Substitutions in an antibody Fv directed at a PadR-family protein

The target is a transcription regulator PadR N-terminal domain-containing protein from Thermoplasmatales, and the sequence used may be one domain of it. The site is a mostly helical surface that mixes aromatic and charged side chains.

Target sequence: MRNELILKGTINLLILTQISKKPMYGYAIEKEINSMINTPLPTGTIYTLLHNLENRNFIKFTVKKNNNGRISKIYEITPDGKKFLKFHLEPLNTVSMIIKYLISEIPKIT

Starting Fv: VH: QVQLQQPGAELVKPGASVKMSCKASGYTFTGYGITWVKQRPGQGLEWIGDIYPGDGDTNYNEKFKSKATLTVDTSSSTAYMQLRSLTSEDSAVYYCAREYFLFLDLDILMDYWGQGTSVTVSS VL: DIVLTQSPVSLAVSLGQRATISCRASESESEIKGYQYYWYQQKPGQAPKLLIYRDKPFDSGIPARFSGSGSRTDFTLTIHPVEADDVATYYCQQRRFTRSTFGGGTKLEIK

Predicted structure:
Amino acid sequence: MRNELILKGTINLLILTQISKKPMYGYAIEKEINSMINTPLPTGTIYTLLHNLENRNFIKFTVKKNNNGRISKIYEITPDGKKFLKFHLEPLNTVSMIIKYLISEIPKIT
Amino acid sequence: QVQLQQPGAELVKPGASVKMSCKASGYTFTGYGITWVKQRPGQGLEWIGDIYPGDGDTNYNEKFKSKATLTVDTSSSTAYMQLRSLTSEDSAVYYCAREYFLFLDLDILMDYWGQGTSVTVSS
Amino acid sequence: DIVLTQSPVSLAVSLGQRATISCRASESESEIKGYQYYWYQQKPGQAPKLLIYRDKPFDSGIPARFSGSGSRTDFTLTIHPVEADDVATYYCQQRRFTRSTFGGGTKLEIK
């Protein structure tokens, strides 16, 4: 549960980085993120994260009706989402150094 | 310890400009935002805007876009606010505050404040 | 722009009693999306001090007698029991990453 909570936080940042490049459908976001992390997430996890990001105004969507009548959401990042990303740059640098250190030291102990 | 040091007072003439400083210490300056707040004597708080020292990006309250310019000097860990075309309505205390958040937290907290710079506009 | 209305403008409360300060946003739910609310204390001659973000104290140094509750559009600060050290002006704030606004303030005095 704790590892899943931390992973969800970092996946939020991955989602925002992908959408910042261009607007994306939810299924395309899910496909890209699952490819990046090499670990299958529980079904619906990405859509739950998209809902939470939208409620926080980090992303917004437009609705598009497809030729078959189905409704799809196209997501894009907002200015709030971009600022949220910027605020993480320095903490990510710090955490990256700590993680690198832990990865090198844990095998020495176990 | 986190500190934001501001000059105590500035006396200026109408129509002039003033540039006030907010010197940060005790943390990585480029990693946190700086918010500026106005308070006229006996009145409430007004948000002026903020700046992210890491890239100089700014957000302004529309009311202050033509009045205030926010900048930073990362080599001295100092944020600046310049007020132009000063009138008596600009006489106020101006605070700077740090914008803090925990890693992956969705909220911004204005956790440390400077003591404020008292600007007096008089002839 | 979000407009925050605080009520009352001032109040006097006896020591040991409850003080309740309200803050209301005038904007619709769609316009307030992404905002979160905060409460600040400002004593005379001092900078504001963060007390509450949403319904949580800022840190362990904030006395338990301060609490926040409500929604983005209608939220309150409660002080119970009121102590002499609580004499101050209290401000609400709504903030999102790119915008912020403050309420007009509420002066608390001891009756």
């Amino acid at each position: 549960m704790r590892n899943e909570l931390i992973l969800k936080g970092t996946i939020n940042l991955l989602i925002l980085t992908q959408i910042s490049k261009k607007p994306m459908y939810g299924y395309a976001i899910e496909k890209e993120i699952n490819s990046m992390i090499n670990t299958p997430l529980p079904t619906g996890t990405i859509y739950t994260l998209l809902h939470n990001l939208e409620n926080r105004n980090f992303i917004k969507f437009t609705v598009k009706k497809n030729n078959n009548g189905r409704i799809s959401k196209i997501y894009e990042i907002t200015p709030d989402g971009k600022k949220f990303l910027k605020f993480h740059l320095e903490p990510l640098n710090t955490v990256s150094m700590i993680i690198k250190y832990l990865i090198s030291e844990i095998p020495k102990i176990t | 310890q986190v500190q934001l040091q501001q000059p105590g007072a500035e006396l200026v003439k109408p129509g002039a400009s003033v540039k006030m400083s907010c010197k940060a210490s005790g943390y990585t300056f480029t990693g946190y935002g700086i918010t500026w707040v106005k308070q006229r004597p006996g009145q409430g708080l007004e948000w002026i805007g903020d700046i992210y020292p890491g890239d100089g990006d700014t957000n302004y309250n529309e009311k202050f876009k033509s009045k205030a310019t926010l900048t930073v000097d990362t080599s001295s860990s100092t944020a600046y606010m310049q007020l132009r075309s000063l009138t008596s309505e600009d006489s106020a205390v101006y605070y700077c505050a740090r914008e803090y958040f925990l890693f992956l937290d969705l909220d911004i907290l204005m956790d440390y404040w400077g003591q404020g710079t008292s600007v007096t506009v008089s002839s | 722009d979000i407009v925050l209305t605080q009520s009352p403008v001032s109040l006097a409360v006896s020591l040991g009693q409850r003080a309740t300060i309200s803050c209301r946003a005038s904007e619709s739910e769609s316009e307030i999306k992404g905002y979160q609310y905060y409460w600040y204390q400002q004593k005379p001659g001092q900078a504001p001090k963060l007390l509450i973000y949403r319904d949580k104290p800022f840190d362990s140094g904030i006395p338990a007698r301060f609490s926040g509750s409500g929604s983005r559009t209608d939220f309150t600060l409660t002080i119970h029991p009121v102590e002499a050290d609580d004499v101050a002006t209290y401000y609400c704030q709504q903030r999102r990453f790119t915008r912020s606004t403050f309420g007009g303030g509420t002066k608390l005095e001891i009756k």

The site includes target Asp80, Lys83, Phe84, Lys86, Phe87 and His88, with Arg56 and the loop residue Phe58 nearby. Residues are numbered sequentially along each chain, not by an antibody scheme. All structures and binding effects here are predicted by computation, not measured in a laboratory. Each round modifies the incumbent, the best design so far, and is compared with it.

Round 1 makes light-chain Arg96Thr in CDR-L3, where the arginine lies against target Asp80 and forms a salt bridge with it. The variant scores level with the starting design, which remains the incumbent. Threonine hydrogen-bonds to Asp80, which may compensate for the lost ion pair.

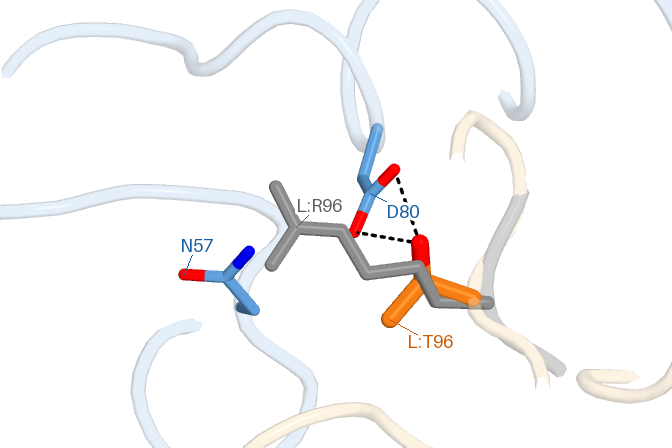
Light-chain Arg96Thr, with the old side chain in gray, the new one in orange and target Asn57 and Asp80 in blue. Each close-up shows one of several predicted models, with close polar atoms joined by dashes; the description keeps to bonds found in a majority of the models.

Round 2 tests heavy-chain Phe101Leu in CDR-H3, replacing a ring that touches target Phe87, His88 and Pro91. This design is expected to be a stronger binder and becomes the incumbent. Leucine keeps the Phe87 and His88 contacts, while other contacts shift: heavy-chain Tyr32 reaches target Glu90, and heavy-chain Ile108 reaches Lys83. The smaller side chain may let neighboring loops settle more favorably.

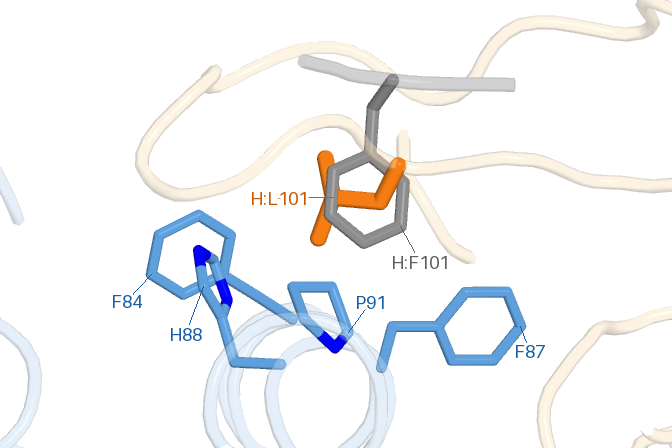
Heavy-chain Phe101Leu with target Phe84, Phe87, His88 and Pro91.

In round 3, light-chain Phe97Ile alters a CDR-L3 residue that contacts target Phe58, Asp80, Lys83 and Phe84 and hydrogen-bonds through its backbone to Lys83. It scores far below the incumbent. Isoleucine picks up Phe87 but loses Phe58 and the hydrogen bond, and heavy-chain Glu99 loses its salt bridge to Lys83. Branching near the backbone may disturb the polar contacts around that lysine.

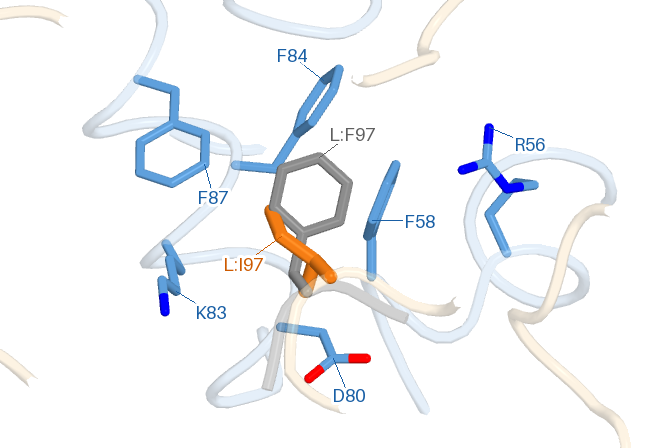
Light-chain Phe97Ile with target Phe58, Asp80, Lys83, Phe84 and Phe87.

Round 4 combines heavy-chain Asp50Gln in CDR-H2 with light-chain Arg96Tyr, replacing the salt-bridge partners of target Lys83 and Asp80, respectively. A much weaker binder is expected, and the pair is discarded. The variant cannot be placed reliably on the target. Removing both charges may be responsible, but their effects cannot be separated.

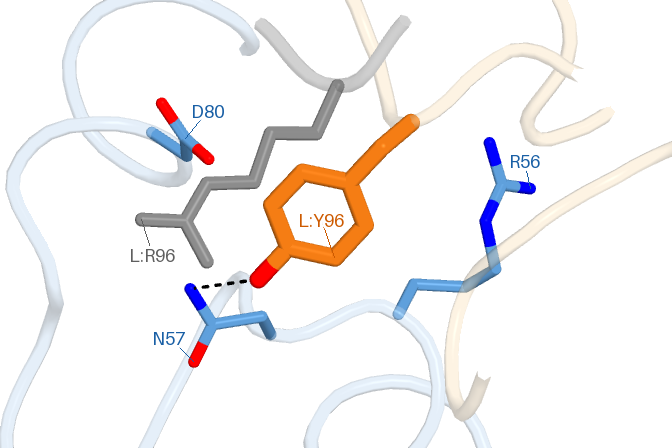
Light-chain Arg96Tyr with target Arg56, Asn57 and Asp80.

Round 5 pairs heavy-chain Tyr32Asn in CDR-H1 with heavy-chain Leu106Tyr in CDR-H3. Tyr32 touches target Glu90, while Leu106 touches target Phe84 and hydrogen-bonds through its backbone to Arg56. The pair scores above the incumbent and is carried forward. Asn32 only grazes target Phe87, whereas Tyr106 lies against target Arg56, Phe58 and Phe84 and hydrogen-bonds to Asn12. That broader footprint plausibly helps, although neither substitution is tested alone.

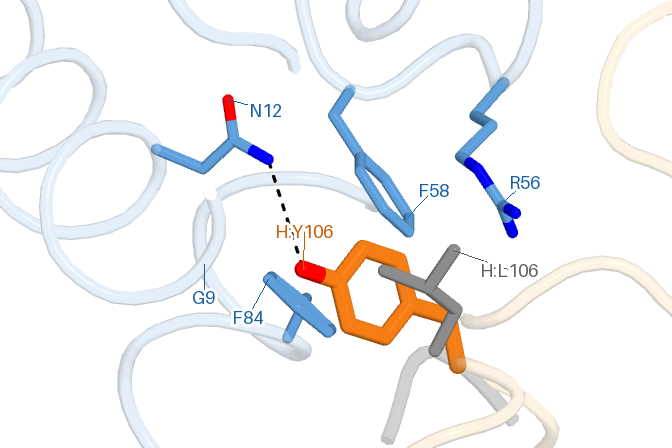
Heavy-chain Leu106Tyr with target Asn12, Arg56, Phe58 and Phe84.

Light-chain Gln36Glu, in round 6, changes a CDR-L1 residue that has no persistent target contact in the incumbent. It scores about the same and is not adopted. Glutamate also makes no lasting contact, so its charge probably has little to act on.

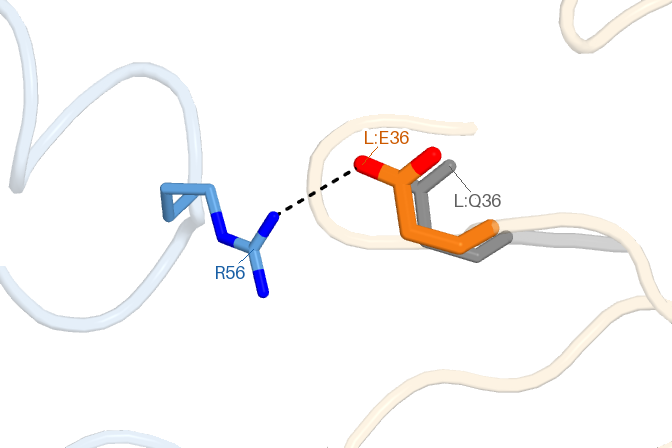
Light-chain Gln36Glu with target Arg56.

Round 7 introduces heavy-chain Phe103Tyr in CDR-H3, where the ring currently rests on target His88. Predicted binding is essentially unchanged, and the incumbent stays. Tyrosine touches His88 and Pro91, but its hydroxyl gains no hydrogen bond to the target.

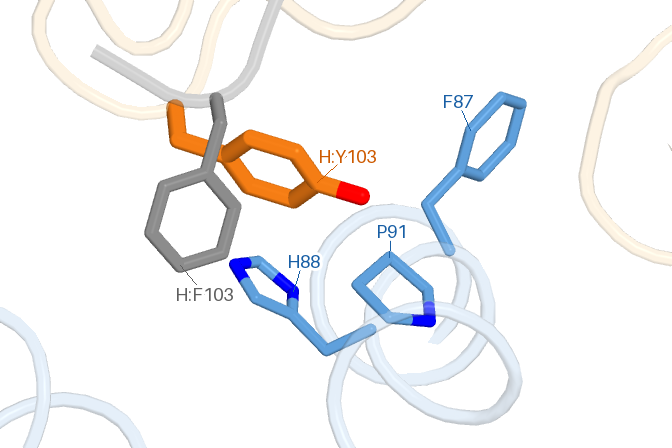
Heavy-chain Phe103Tyr with target Phe87, His88 and Pro91.

Round 8 replaces the same ring on target His88 through heavy-chain Phe103Leu. This too scores level with the incumbent and is set aside. Leucine contacts His88 and Pro91, suggesting that the position does not require an aromatic group.

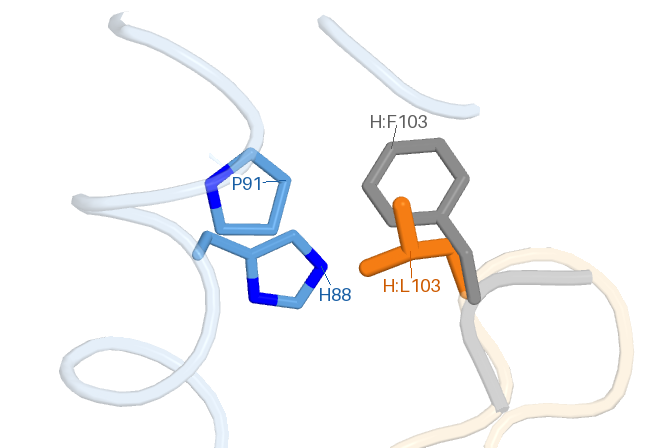
Heavy-chain Phe103Leu with target His88 and Pro91.

Round 9 makes heavy-chain Tyr52Phe in CDR-H2. The tyrosine sits against target Lys86 and Phe87 and hydrogen-bonds to the Lys86 backbone. The variant is expected to be a stronger binder and takes over as incumbent. Phenylalanine keeps the packing without the hydrogen bond, while heavy-chain Phe103 gains target Leu92 and Val95, and heavy-chain Leu104 gains Gly9. Releasing the hydroxyl's constraint may let CDR-H3 sit more closely.

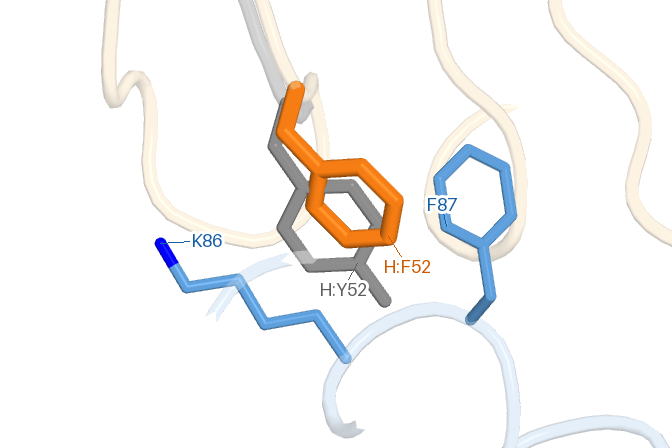
Heavy-chain Tyr52Phe with target Lys86 and Phe87.

Round 10 revisits heavy-chain Phe103Leu, now that the ring touches target His88, Pro91, Leu92 and Val95. The two designs score alike, so phenylalanine stays. Leucine reaches only His88 and Pro91, and heavy-chain Leu104 loses its target contacts, while the heavy-chain Tyr106 backbone gains a hydrogen bond to target Arg56. The contacts do not readily explain why these losses cost so little.

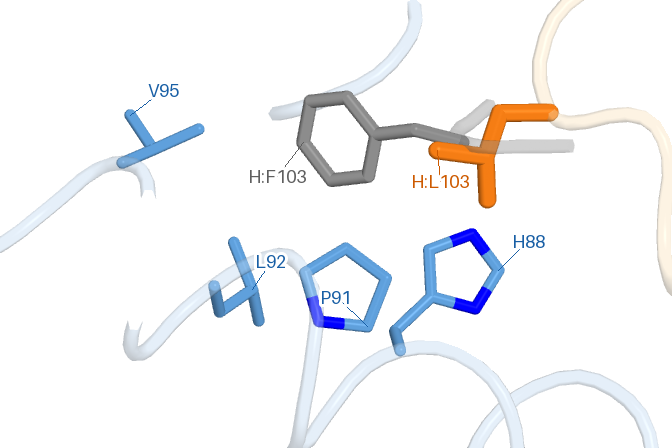
Heavy-chain Phe103Leu with target His88, Pro91, Leu92 and Val95.

In round 11, heavy-chain Ile108Pro replaces a CDR-H3 side chain that leans on target Phe87. It scores below the incumbent. Proline makes no consistent contact, and heavy-chain Leu104 parts from target Leu13. Lost hydrophobic packing and a constrained loop backbone are both plausible causes.

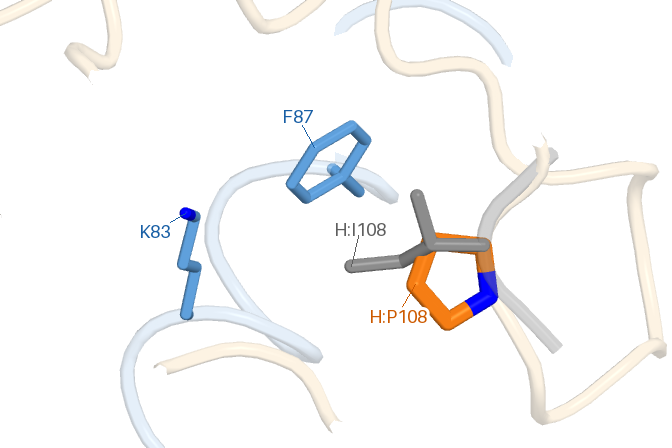
Heavy-chain Ile108Pro with target Lys83 and Phe87.

Round 12 tests light-chain Thr98His in CDR-L3. Threonine touches target Pro79 and Asp80, hydrogen-bonding to the latter through both backbone and side chain. The result is expected to be a far weaker binder. Histidine retains these interactions and also touches Lys83, so the contacts leave the drop unexplained; its bulk may be hard to accommodate.

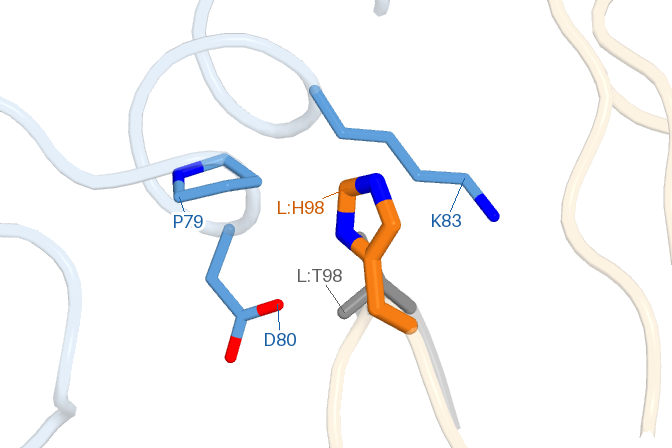
Light-chain Thr98His with target Pro79, Asp80 and Lys83.

Light-chain Arg95Gly, in round 13, removes a CDR-L3 positive charge lying near target Lys83, itself positive. The variant scores far below the incumbent. Glycine has no stable target contact, and light-chain Lys33 loses its salt bridge to target Glu54. Light-chain Arg96 and Phe97 also lose packing against target Asp80 and Phe87, respectively. Glycine may loosen the loop enough to outweigh any relief of repulsion.

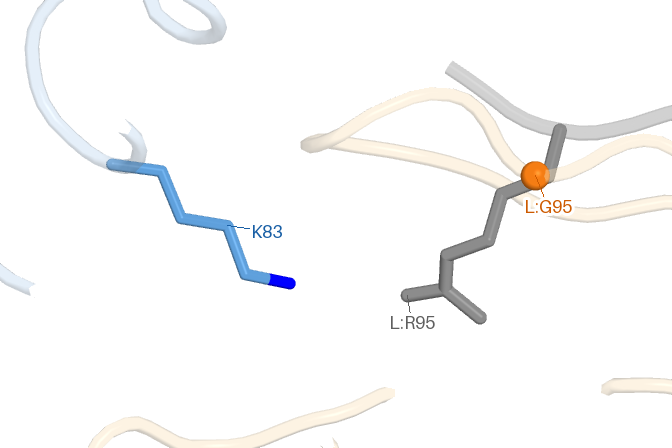
Light-chain Arg95Gly with target Lys83.

Round 14 makes heavy-chain Thr28Lys in CDR-H1, where threonine touches and hydrogen-bonds to target Glu90. No appreciable change in binding is predicted, and threonine is retained. Lysine touches Glu90 without a hydrogen bond or salt bridge, suggesting that polar bonding here contributes little.

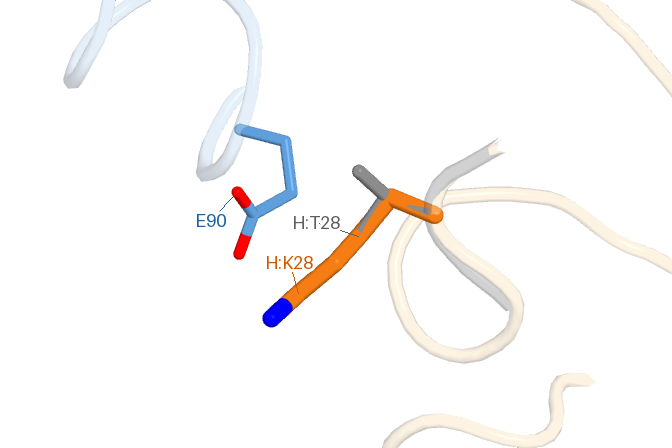
Heavy-chain Thr28Lys with target Glu90.

Round 15 combines heavy-chain Asp50Glu, at the salt bridge to target Lys83, with light-chain Thr98Gln, at the contact with target Pro79 and Asp80. Together they score far below the incumbent. Glutamate preserves the salt bridge, while glutamine trades the side-chain hydrogen bond to Asp80 for one to the Pro79 backbone. The longer side chains may fit poorly, but neither can be singled out.

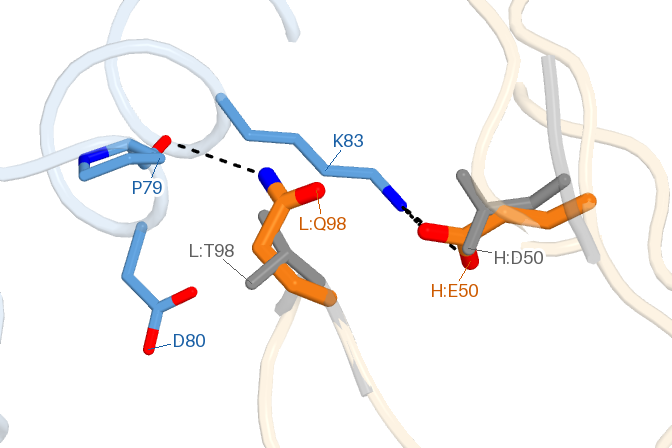
Light-chain Thr98Gln and heavy-chain Asp50Glu with target Pro79, Asp80 and Lys83.

In round 16, light-chain Phe97Gly removes the ring that now contacts target Phe58, Asp80, Lys83, Phe84 and Phe87. A weaker binder is expected. The packing disappears and CDR-H3 contacts rearrange, but the backbone hydrogen bond to Lys83 survives. That bond may be why the penalty is milder than with isoleucine, although the incumbents differ.

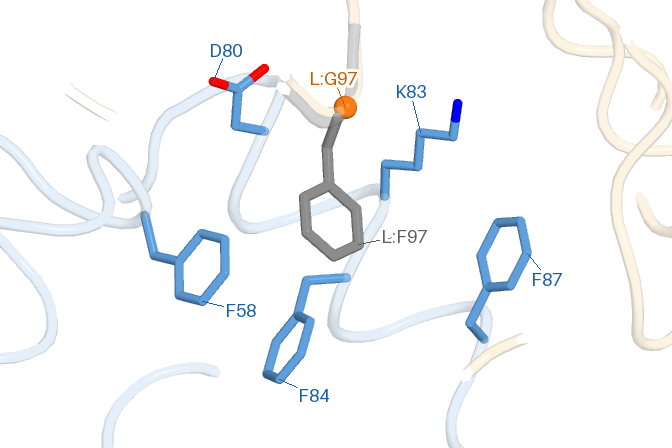
Light-chain Phe97Gly with target Phe58, Asp80, Lys83, Phe84 and Phe87.

Round 17 tests heavy-chain Phe52Glu, at the ring lying against target Lys86 and Phe87. It scores far below the incumbent, and no dependable bound arrangement emerges. Although glutamate could in principle pair with lysine, this spot probably favors a nonpolar surface against Phe87 and the aliphatic part of Lys86.

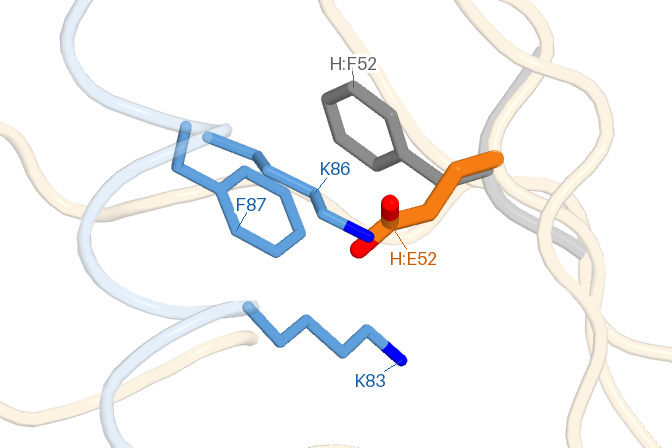
Heavy-chain Phe52Glu, overlaid on the incumbent's pose, with target Lys83, Lys86 and Phe87.

The best design overall is that of round 9, carrying heavy-chain Tyr32Asn, Tyr52Phe, Phe101Leu and Leu106Tyr with the light chain unchanged. It scores far above the starting Fv, and its interface is predicted with confidence.

Final Fv: VH: QVQLQQPGAELVKPGASVKMSCKASGYTFTGNGITWVKQRPGQGLEWIGDIFPGDGDTNYNEKFKSKATLTVDTSSSTAYMQLRSLTSEDSAVYYCAREYLLFLDYDILMDYWGQGTSVTVSS VL: DIVLTQSPVSLAVSLGQRATISCRASESESEIKGYQYYWYQQKPGQAPKLLIYRDKPFDSGIPARFSGSGSRTDFTLTIHPVEADDVATYYCQQRRFTRSTFGGGTKLEIK

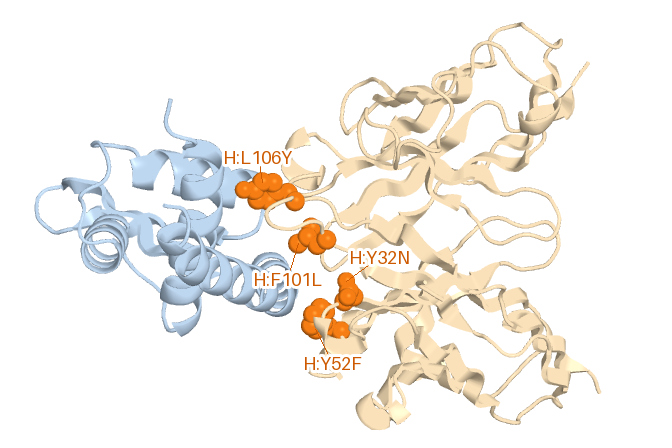
The final complex, with the target in pale blue, the binder in pale orange and the substituted side chains as orange spheres.

The predictions favor a binder that covers target Phe58, Phe84 and Phe87 with hydrophobic side chains: phenylalanine at light-chain 97 and heavy-chain 52, leucine at heavy-chain 101 and isoleucine at heavy-chain 108. Heavy-chain Tyr106 extends this patch, though its benefit is seen only alongside heavy-chain Asn32. Around the patch, the favored design meets target Lys83 with heavy-chain Asp50 and Glu99, and target Lys86 with the untested heavy-chain Asp55 and Asp57. Target Asp80 appears to suit a compact threonine at light-chain 98 and either arginine or threonine at light-chain 96.

Heavy-chain 28 and 103 and light-chain 36 tolerate the substitutions tried. The predictions disfavor glycine at light-chain 95, isoleucine or glycine at light-chain 97, histidine at light-chain 98, proline at heavy-chain 108 and glutamate at heavy-chain 52. They also disfavor neutralizing heavy-chain 50 together with light-chain 96, or lengthening it together with light-chain 98.